Researcher: The target is a TF-B3 domain-containing protein from Malvoideae, possibly just one domain: MSMISKQLTKSDIEKSLLMPTDSFGTFPVPFEGDPFFNVTAVDGTGKAWDFPCFVQPSEGIVSVGWLRFLSGKDVRAGDTVFLHRKPMDDGGGDLTASAKLKIEVKRKIRLMGEDIWAVLQ

The starting binder is a nanobody: EVQLLESGGGLVQPGGSLRLSCAASGFTISDYVMSWVRQAPGKGPEWVSGMDGIEDEPYYADSVKGRFTISRDNSKNTLYLQMNSLRAEDTAVYYCARYRYRSDFSSGGIDYRGQGTLVTVSS

Modelled complex:
């Protein structure tokens, strides 16, 4: 089980989300060295999203095309994206195996002396 | 009918330049991930450069960074590859490729490519 998070930069919000190359594990590609793959993730409302991804191995990053997901969510630089990958211990006929990734964007706010995470929907 | 027509290849000396074109018909190139893929004699395919029409962000293989520039003219539905500072190892047939990339797809894959254009870099 792994969860990956990143505090968002202005570029992440205006262009593409840059993530470490190991963020998504291994994905099928058309041929060795092709950097393109697709990631499906489910948000907190249960909606599935497809993200085109480009791997840049020498930079150690993956570029994720996610602007459709950000539309209407009022996400800002400094907010944090969370990616939760749940391993398949029992794969029994799951029709949406690629949808095991969950994606949320949260904002840290200070409330009554405590830091809490507010989910941006 | 989807078609991709590459052109602009030829014989050029090391250090020279060429601009490749890929004229697309039957679809709008800005709706798809598009790339240039090359294949040298006796070798497997090598991804060279790609572009996502939505974010309009170019990507390059390390072997071509700083020498090649991918671009697109949406009014002509055409993808370009400007190749500068060419080297012998750039000799290959260059293909324009479209990826299946829509909101409902589950995995990436090249669903169409052209017949290619030969680039030969030789003194």
């Amino acid at each position: 089980m792994s969860m990956i998070s990143k505090q968002l930069t202005k570029s992440d919000i205006e262009k593409s989300l840059l993530m470490p190359t190991d963020s998504f594990g291994t994905f099928p590609v058309p041929f060795e060295g092709d950097p393109f793959f697709n990631v499906t993730a489910v948000d907190g409302t249960g909606k599935a999203w497809d993200f085109p991804c480009f791997v840049q191995p020498s930079e150690g990053i993956v570029s994720v095309g996610w602007l459709r997901f950000l539309s209407g969510k009022d996400v800002r630089a400094g907010d944090t994206v969370f990616l939760h990958r749940k391993p398949m211990d029992d794969g029994g006929g799951d029709l949406t195996a690629s949808a095991k990734l969950k994606i949320e964007v949260k904002r840290k706010i200070r409330l009554m002396g405590e830091d809490i995470w507010a989910v941006l929907q | 009918e989807v078609q991709l027509l590459e052109s602009g290849g030829g014989l050029v000396q090391p250090g020279g330049s060429l601009r490749l074109s890929c004229a697309a018909s039957g679809f709008t190139i800005s709706d798809y991930v598009m790339s240039w893929v090359r294949q040298a004699p006796g070798k497997g395919p090598e991804w060279v450069s790609g572009m996502d029409g939505i974010e309009d962000e170019p990507y390059y293989a390390d072997s071509v960074k700083g020498r090649f520039t991918i671009s697109r003219d949406n009014s002509k539905n055409t993808l370009y590859l400007q190749m500068n500072s060419l080297r012998a190892e750039d000799t290959a047939v260059y293909y324009c490729a479209r990826y299946r990339y829509r909101s409902d797809f589950s995995s990436g894959g090249i669903d169409y490519r052209g017949q290619g254009t030969l680039v030969t870099v030789s003194s």

Where do they meet?

Modeller: Numbering runs sequentially along each chain, without an antibody scheme. Binder framework residues V37, P45 and W47 surround F31 in a target loop. In the binder's CDR1, V33 lies against target strand residues F36 and F54. CDR2 reaches the target helix at L67 and R68, while CDR3 meets target P30, F31, D34 and F36. All structures and outcomes here are computed, not measured.

Researcher: Does Y99Q+Y101S undermine what the starting design does well?

Modeller: Yes, it is predicted to. Binder Y99 hydrogen-bonds to target D34 and rests against F36, while binder Y101 grazes target R68. The variant has no reliable pose, so harm from losing the Y99 ring is only an inference. The start remains our working design.

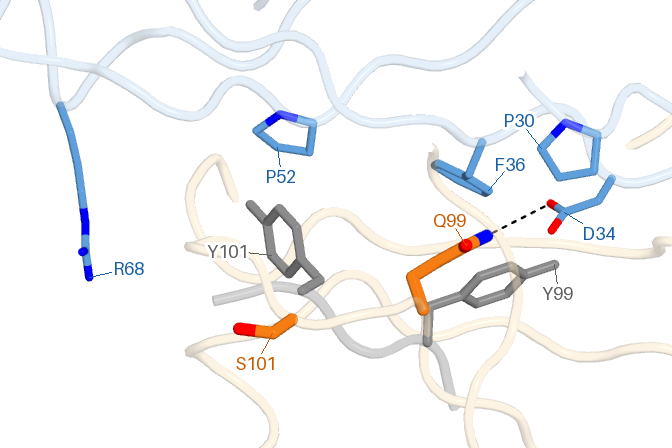
Y99Q+Y101S, with old side chains gray, new ones orange, and target residues including D34, F36 and R68 blue. Throughout, dashed lines are the polar contacts of just the one model drawn; a bond that most other predictions lack is treated as absent in the text.

Researcher: Where does Y99D+R102S stand against the working design?

Modeller: Behind it in predicted binding, with no dependable placement. Binder R102 only brushes target D50, but replacing Y99 with aspartate removes a packing ring and may repel target D34.

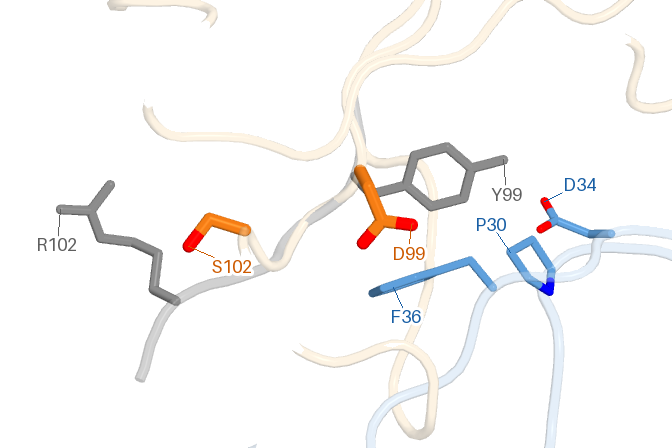
Y99D+R102S laid onto the earlier pose, with target P30, D34 and F36.

Researcher: R100L+S103H would impair recognition. True?

Modeller: True, in the prediction. The original residues only skim target F36 and D50, respectively, and the variant's position is uncertain, so contacts don't explain the loss.

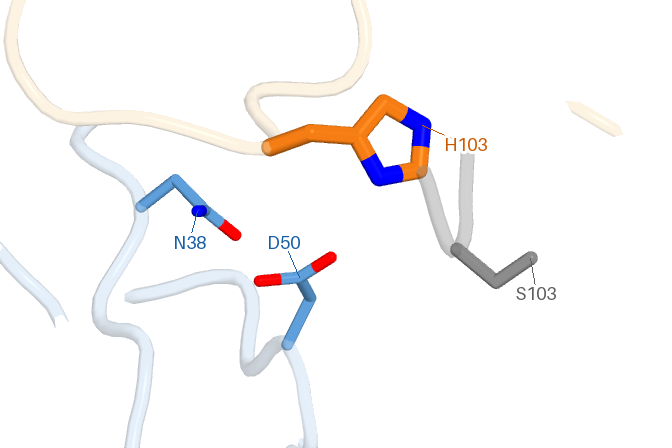
S103H laid onto the earlier pose, with target N38 and D50.

Researcher: Is R100F+S107Q a stronger binder?

Modeller: No, it is modelled as weaker, without a settled pose. Binder R100 hardly reaches target F36 and binder S107 has no consistent partner, leaving the cause unclear.

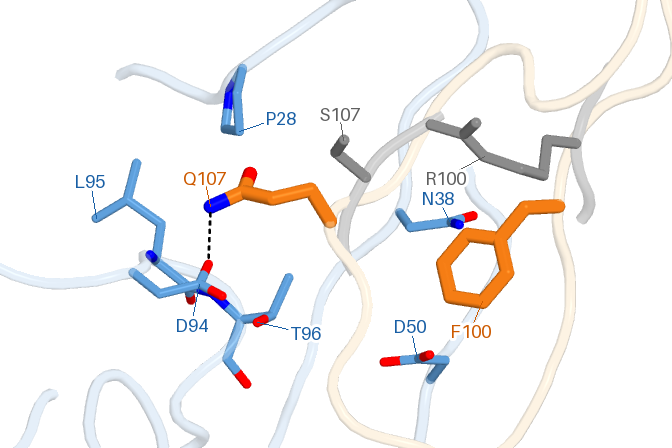
R100F+S107Q, with target P28, N38 and D50.

Researcher: What verdict would you give E55V+Y99I?

Modeller: Unfavourable; predicted binding falls. Binder E55 lies against target G65 and L67, and isoleucine cannot reproduce the hydrogen bond from Y99 to target D34. Either change could matter, and the new side chains cannot be placed reliably.

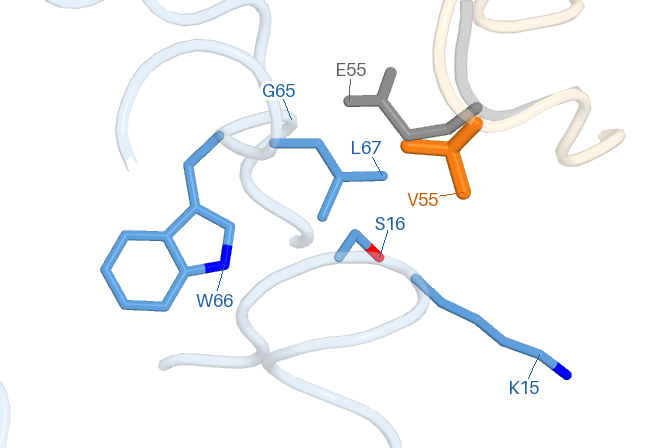
E55V, with target G65, W66 and L67.

Researcher: I only have budget for improvements. Does D52F+I110M qualify?

Modeller: It does; predicted binding rises greatly, making this the working design. In CDR2, D52 scarcely meets target P52 and F54, whereas phenylalanine nestles among target S16, F36, P52, C53, F54, S63, V64 and G65. Binder E57 also gains hydrogen bonding to target S16. I110M trades packing against target P30 and F31 for a glancing touch on D34. The likely driver is a ring replacing a charge on a largely nonpolar patch, though the mutations come together.

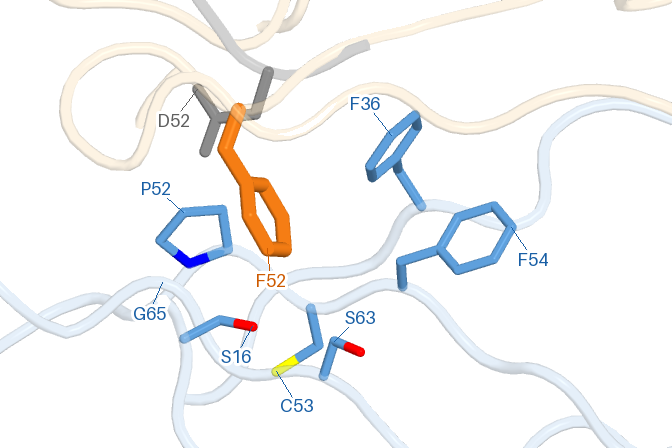
D52F, with target F36, P52, F54 and S63.

Researcher: Does E55R+R102H undermine this working design?

Modeller: Yes, computed binding drops. Binder E55 now hydrogen-bonds to the backbone of target W66 and L67; arginine keeps only packing against L67. R102H loses a salt bridge to target D50. Both polar losses plausibly contribute.

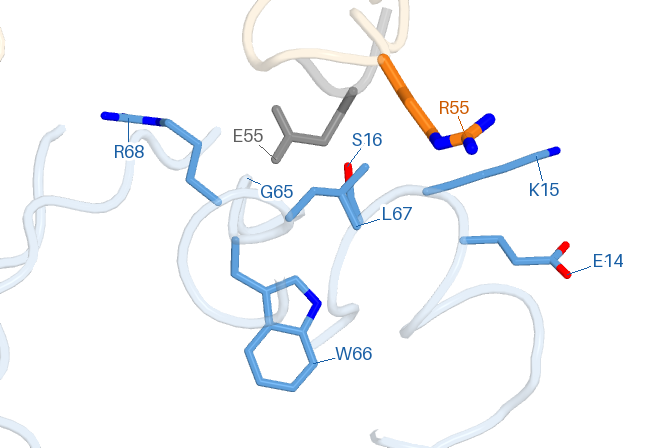
E55R, with target K15, W66, L67 and R68.

Researcher: Where does M51I+Y99E stand?

Modeller: Far behind in the predictions, with no trustworthy pose. Binder M51 only grazes target F36, while Y99 leans on target D34 and F36. Glutamate probably suits neither that acidic neighbour nor the aromatic one.

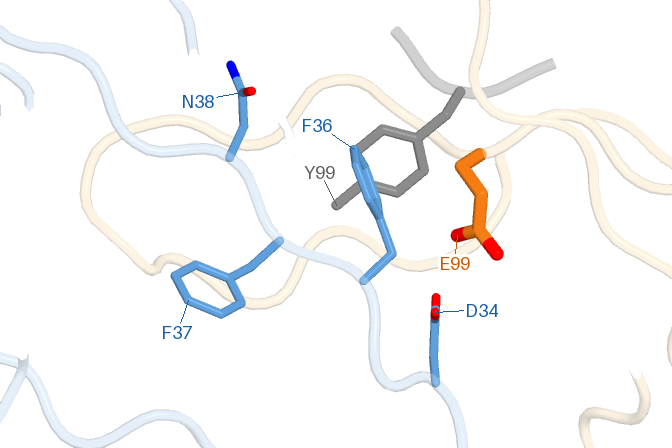
Y99E, with target D34 and F36.

Researcher: F52D+Y99H would impair recognition. True?

Modeller: True; predicted recognition suffers badly, and the variant cannot be placed with confidence. It gives up the binder rings covering the target's P52 patch and its D34 and F36, which smaller, more polar residues probably cover poorly.

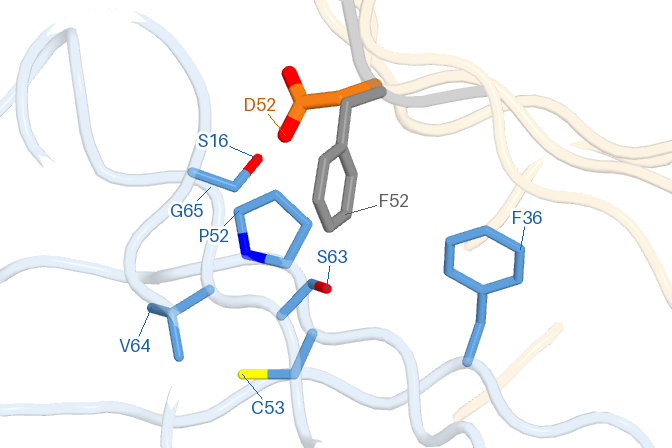
F52D, with target F36, P52, C53 and V64.

Researcher: Is Y59F+F105Y a stronger binder?

Modeller: Yes, it is predicted to be stronger and becomes the working design. Binder F59 keeps packing against target F54 and S63 but lacks the hydroxyl that bonds to S63. Binder position 105 goes from brushing target T40 to no stable contact, while binder Y101 gains target N38. These shifts don't clearly explain the gain.

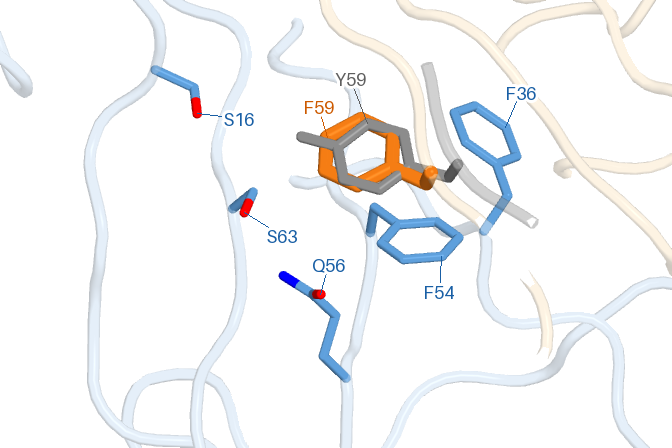
Y59F, with target F36, F54 and S63.

Researcher: What is your verdict on F52S+I54Y?

Modeller: Very unfavourable; modelled binding falls steeply and the pose shifts. Serine retains only target P52 from the phenylalanine's broad patch. Binder Y54 keeps isoleucine's contact with target R68 and adds a hydrogen bond to the target D50 backbone, apparently without compensating.

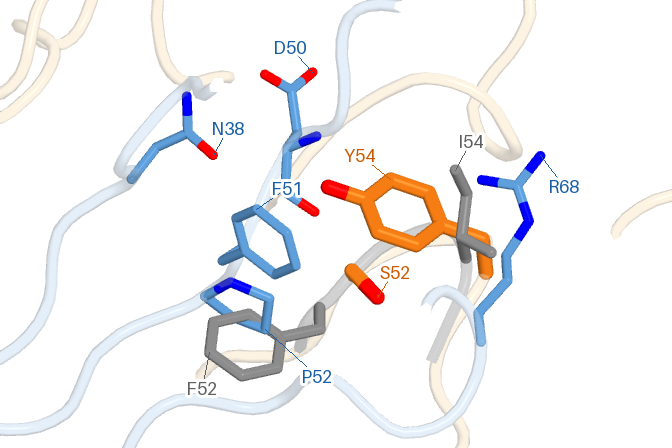
F52S+I54Y, with the old binder laid onto the new pose beside target D50, P52 and R68.

Researcher: Does F59Y+Y105E qualify for my improvements-only budget?

Modeller: It doesn't; predicted binding is about flat, so the working design stays. Binder Y59 adds hydrogen bonds to target S16 and S63, and E105 just reaches target P28 where tyrosine has no steady partner. Either ring seems acceptable at binder position 59.

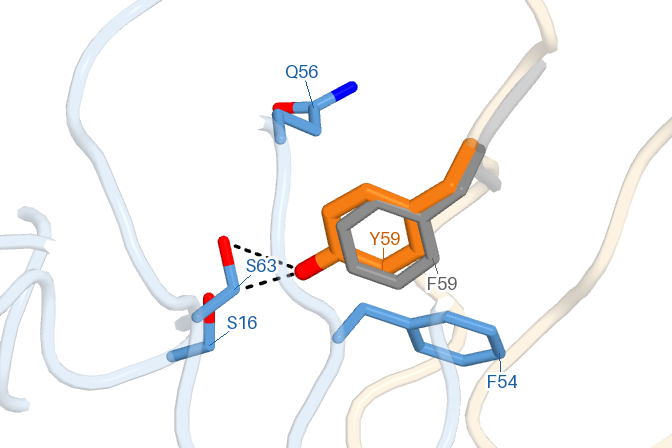
F59Y, with target S16, F54 and S63.

Researcher: Does E55L+E57Y undermine the working design?

Modeller: Yes, severely, according to the prediction. The glutamates' hydrogen bonds to the target W66 and L67 backbone and to target S16 disappear, and the pose moves. Leucine rests on target L67 and tyrosine on target K15, but packing seems a poor substitute for those bonds.

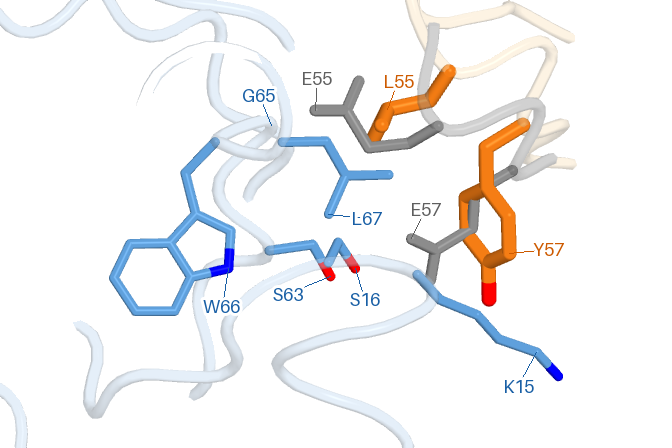
E55L+E57Y, with target K15, S16, W66 and L67.

Researcher: Where does F52D+F59Y stand?

Modeller: Far behind in computed binding. The broad packing of binder F52 dwindles to faint contact with target P52 and G65, while binder Y59 still meets target F54 and S63. Since F59Y is tolerated alongside Y105E, F52D is the likelier cause.

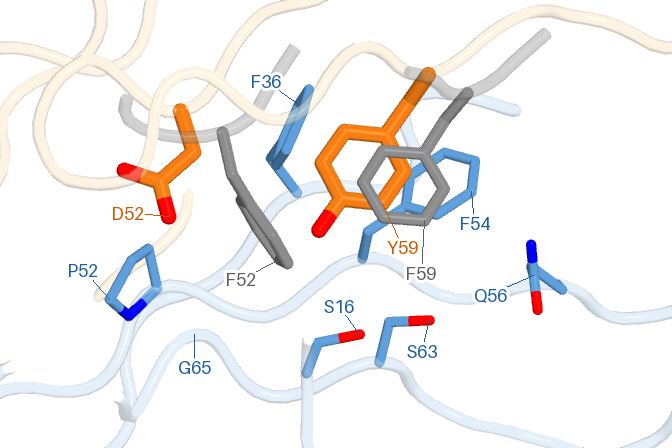
F52D+F59Y, with target P52, F54, S63 and G65.

Researcher: E55I+F59Y would impair recognition. True?

Modeller: True, as modelled. Isoleucine touches target K15 and L67 but cannot make glutamate's hydrogen bonds to the target backbone. That loss probably explains the decline, despite binder Y59 bonding to target S16 and S63.

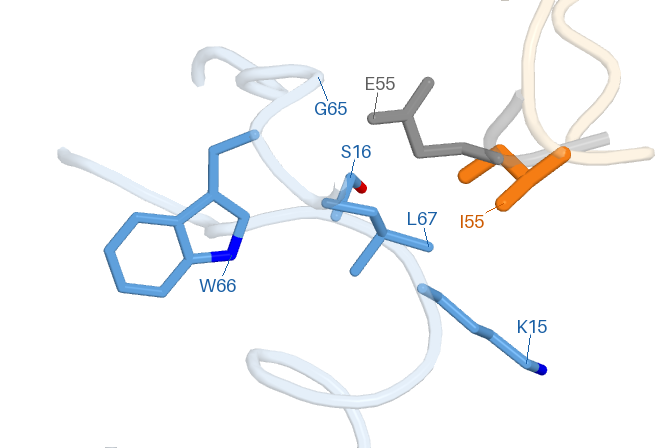
E55I, with target K15, W66 and L67.

Researcher: Is I54Y+R100G a stronger binder?

Modeller: No, it is predicted to be roughly equivalent and is not carried forward. Tyrosine keeps target R68 and adds L67, while glycine gives up a marginal touch on target F36. This suggests that F52S drives the loss in F52S+I54Y.

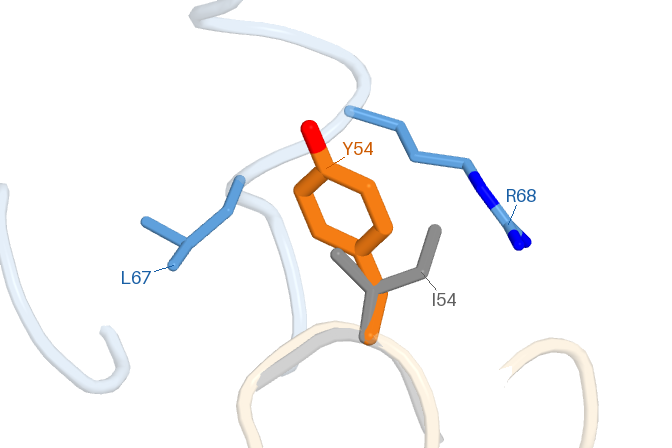
I54Y, with target L67 and R68.

Researcher: What verdict does V33E+Y99F get?

Modeller: Strongly unfavourable; predicted binding drops sharply, with a shifted pose. Both positions lose target F36. Binder E33 keeps target P52 but brings charge to a nonpolar surface, and F99 touches target D34 without the hydroxyl needed to bond to it. Either could be responsible.

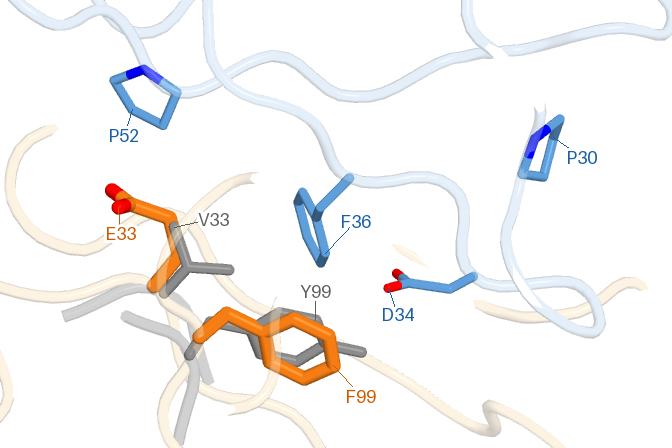
V33E+Y99F, with target D34, F36 and P52.

Researcher: Does V33T+G108Y qualify for my budget?

Modeller: It does; predicted binding goes up, and both mutations are kept. Threonine retains valine's contact with target F36 but loses P52. Binder G108 merely skims target P30, whereas tyrosine lies along target F36, F37 and N38. That added strand coverage probably helps, though neither mutation is isolated.

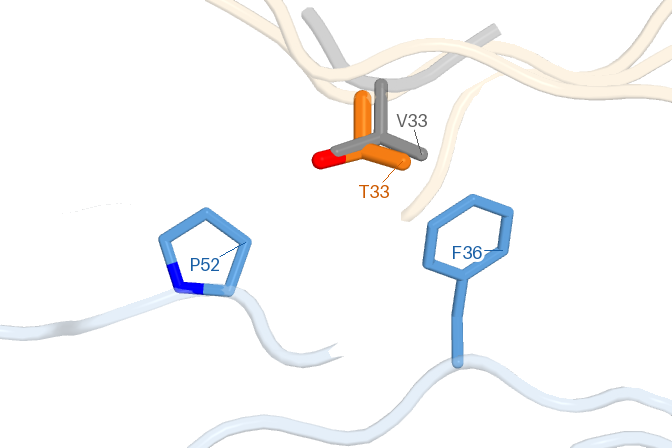
V33T, with target F36 and P52.

Researcher: Which design is best overall?

Modeller: The one carrying V33T+D52F+Y59F+F105Y+G108Y+I110M. It is predicted to bind far better than the start, with moderate confidence in its interface. Its sequence is: EVQLLESGGGLVQPGGSLRLSCAASGFTISDYTMSWVRQAPGKGPEWVSGMFGIEDEPFYADSVKGRFTISRDNSKNTLYLQMNSLRAEDTAVYYCARYRYRSDYSSYGMDYRGQGTLVTVSS

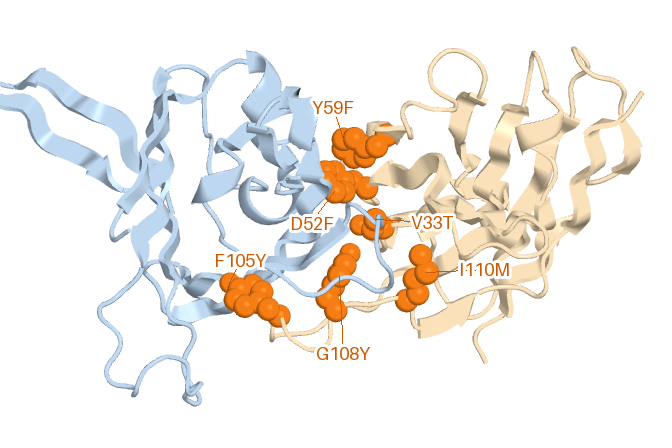
The final complex, with the target pale blue, the binder pale orange and side chains differing from the start as orange spheres.

Researcher: What does this target want from a binder?

Modeller: The predictions favour aromatic packing bordered by hydrogen bonds, although paired mutations make individual roles inferences. The strongest case is for binder F52 on the patch around target P52, F54 and V64. Nearby, they favour E55 bonding to the target W66 and L67 backbone and, less certainly, E57 bonding to target S16. Binder Y99 offers both a ring for target F36 and a hydroxyl for target D34.

Around that core, they favour a small uncharged residue at binder position 33, either phenylalanine or tyrosine at 59, and probably tyrosine at 108. Binder V37, P45, W47 and M110 give target F31 nonpolar cover, and binder position 54 appears to accept isoleucine or tyrosine. The predictions argue against small polar residues at binder position 52, aliphatic or positive residues at 55, and replacing Y99, and tentatively against negative charge at 33.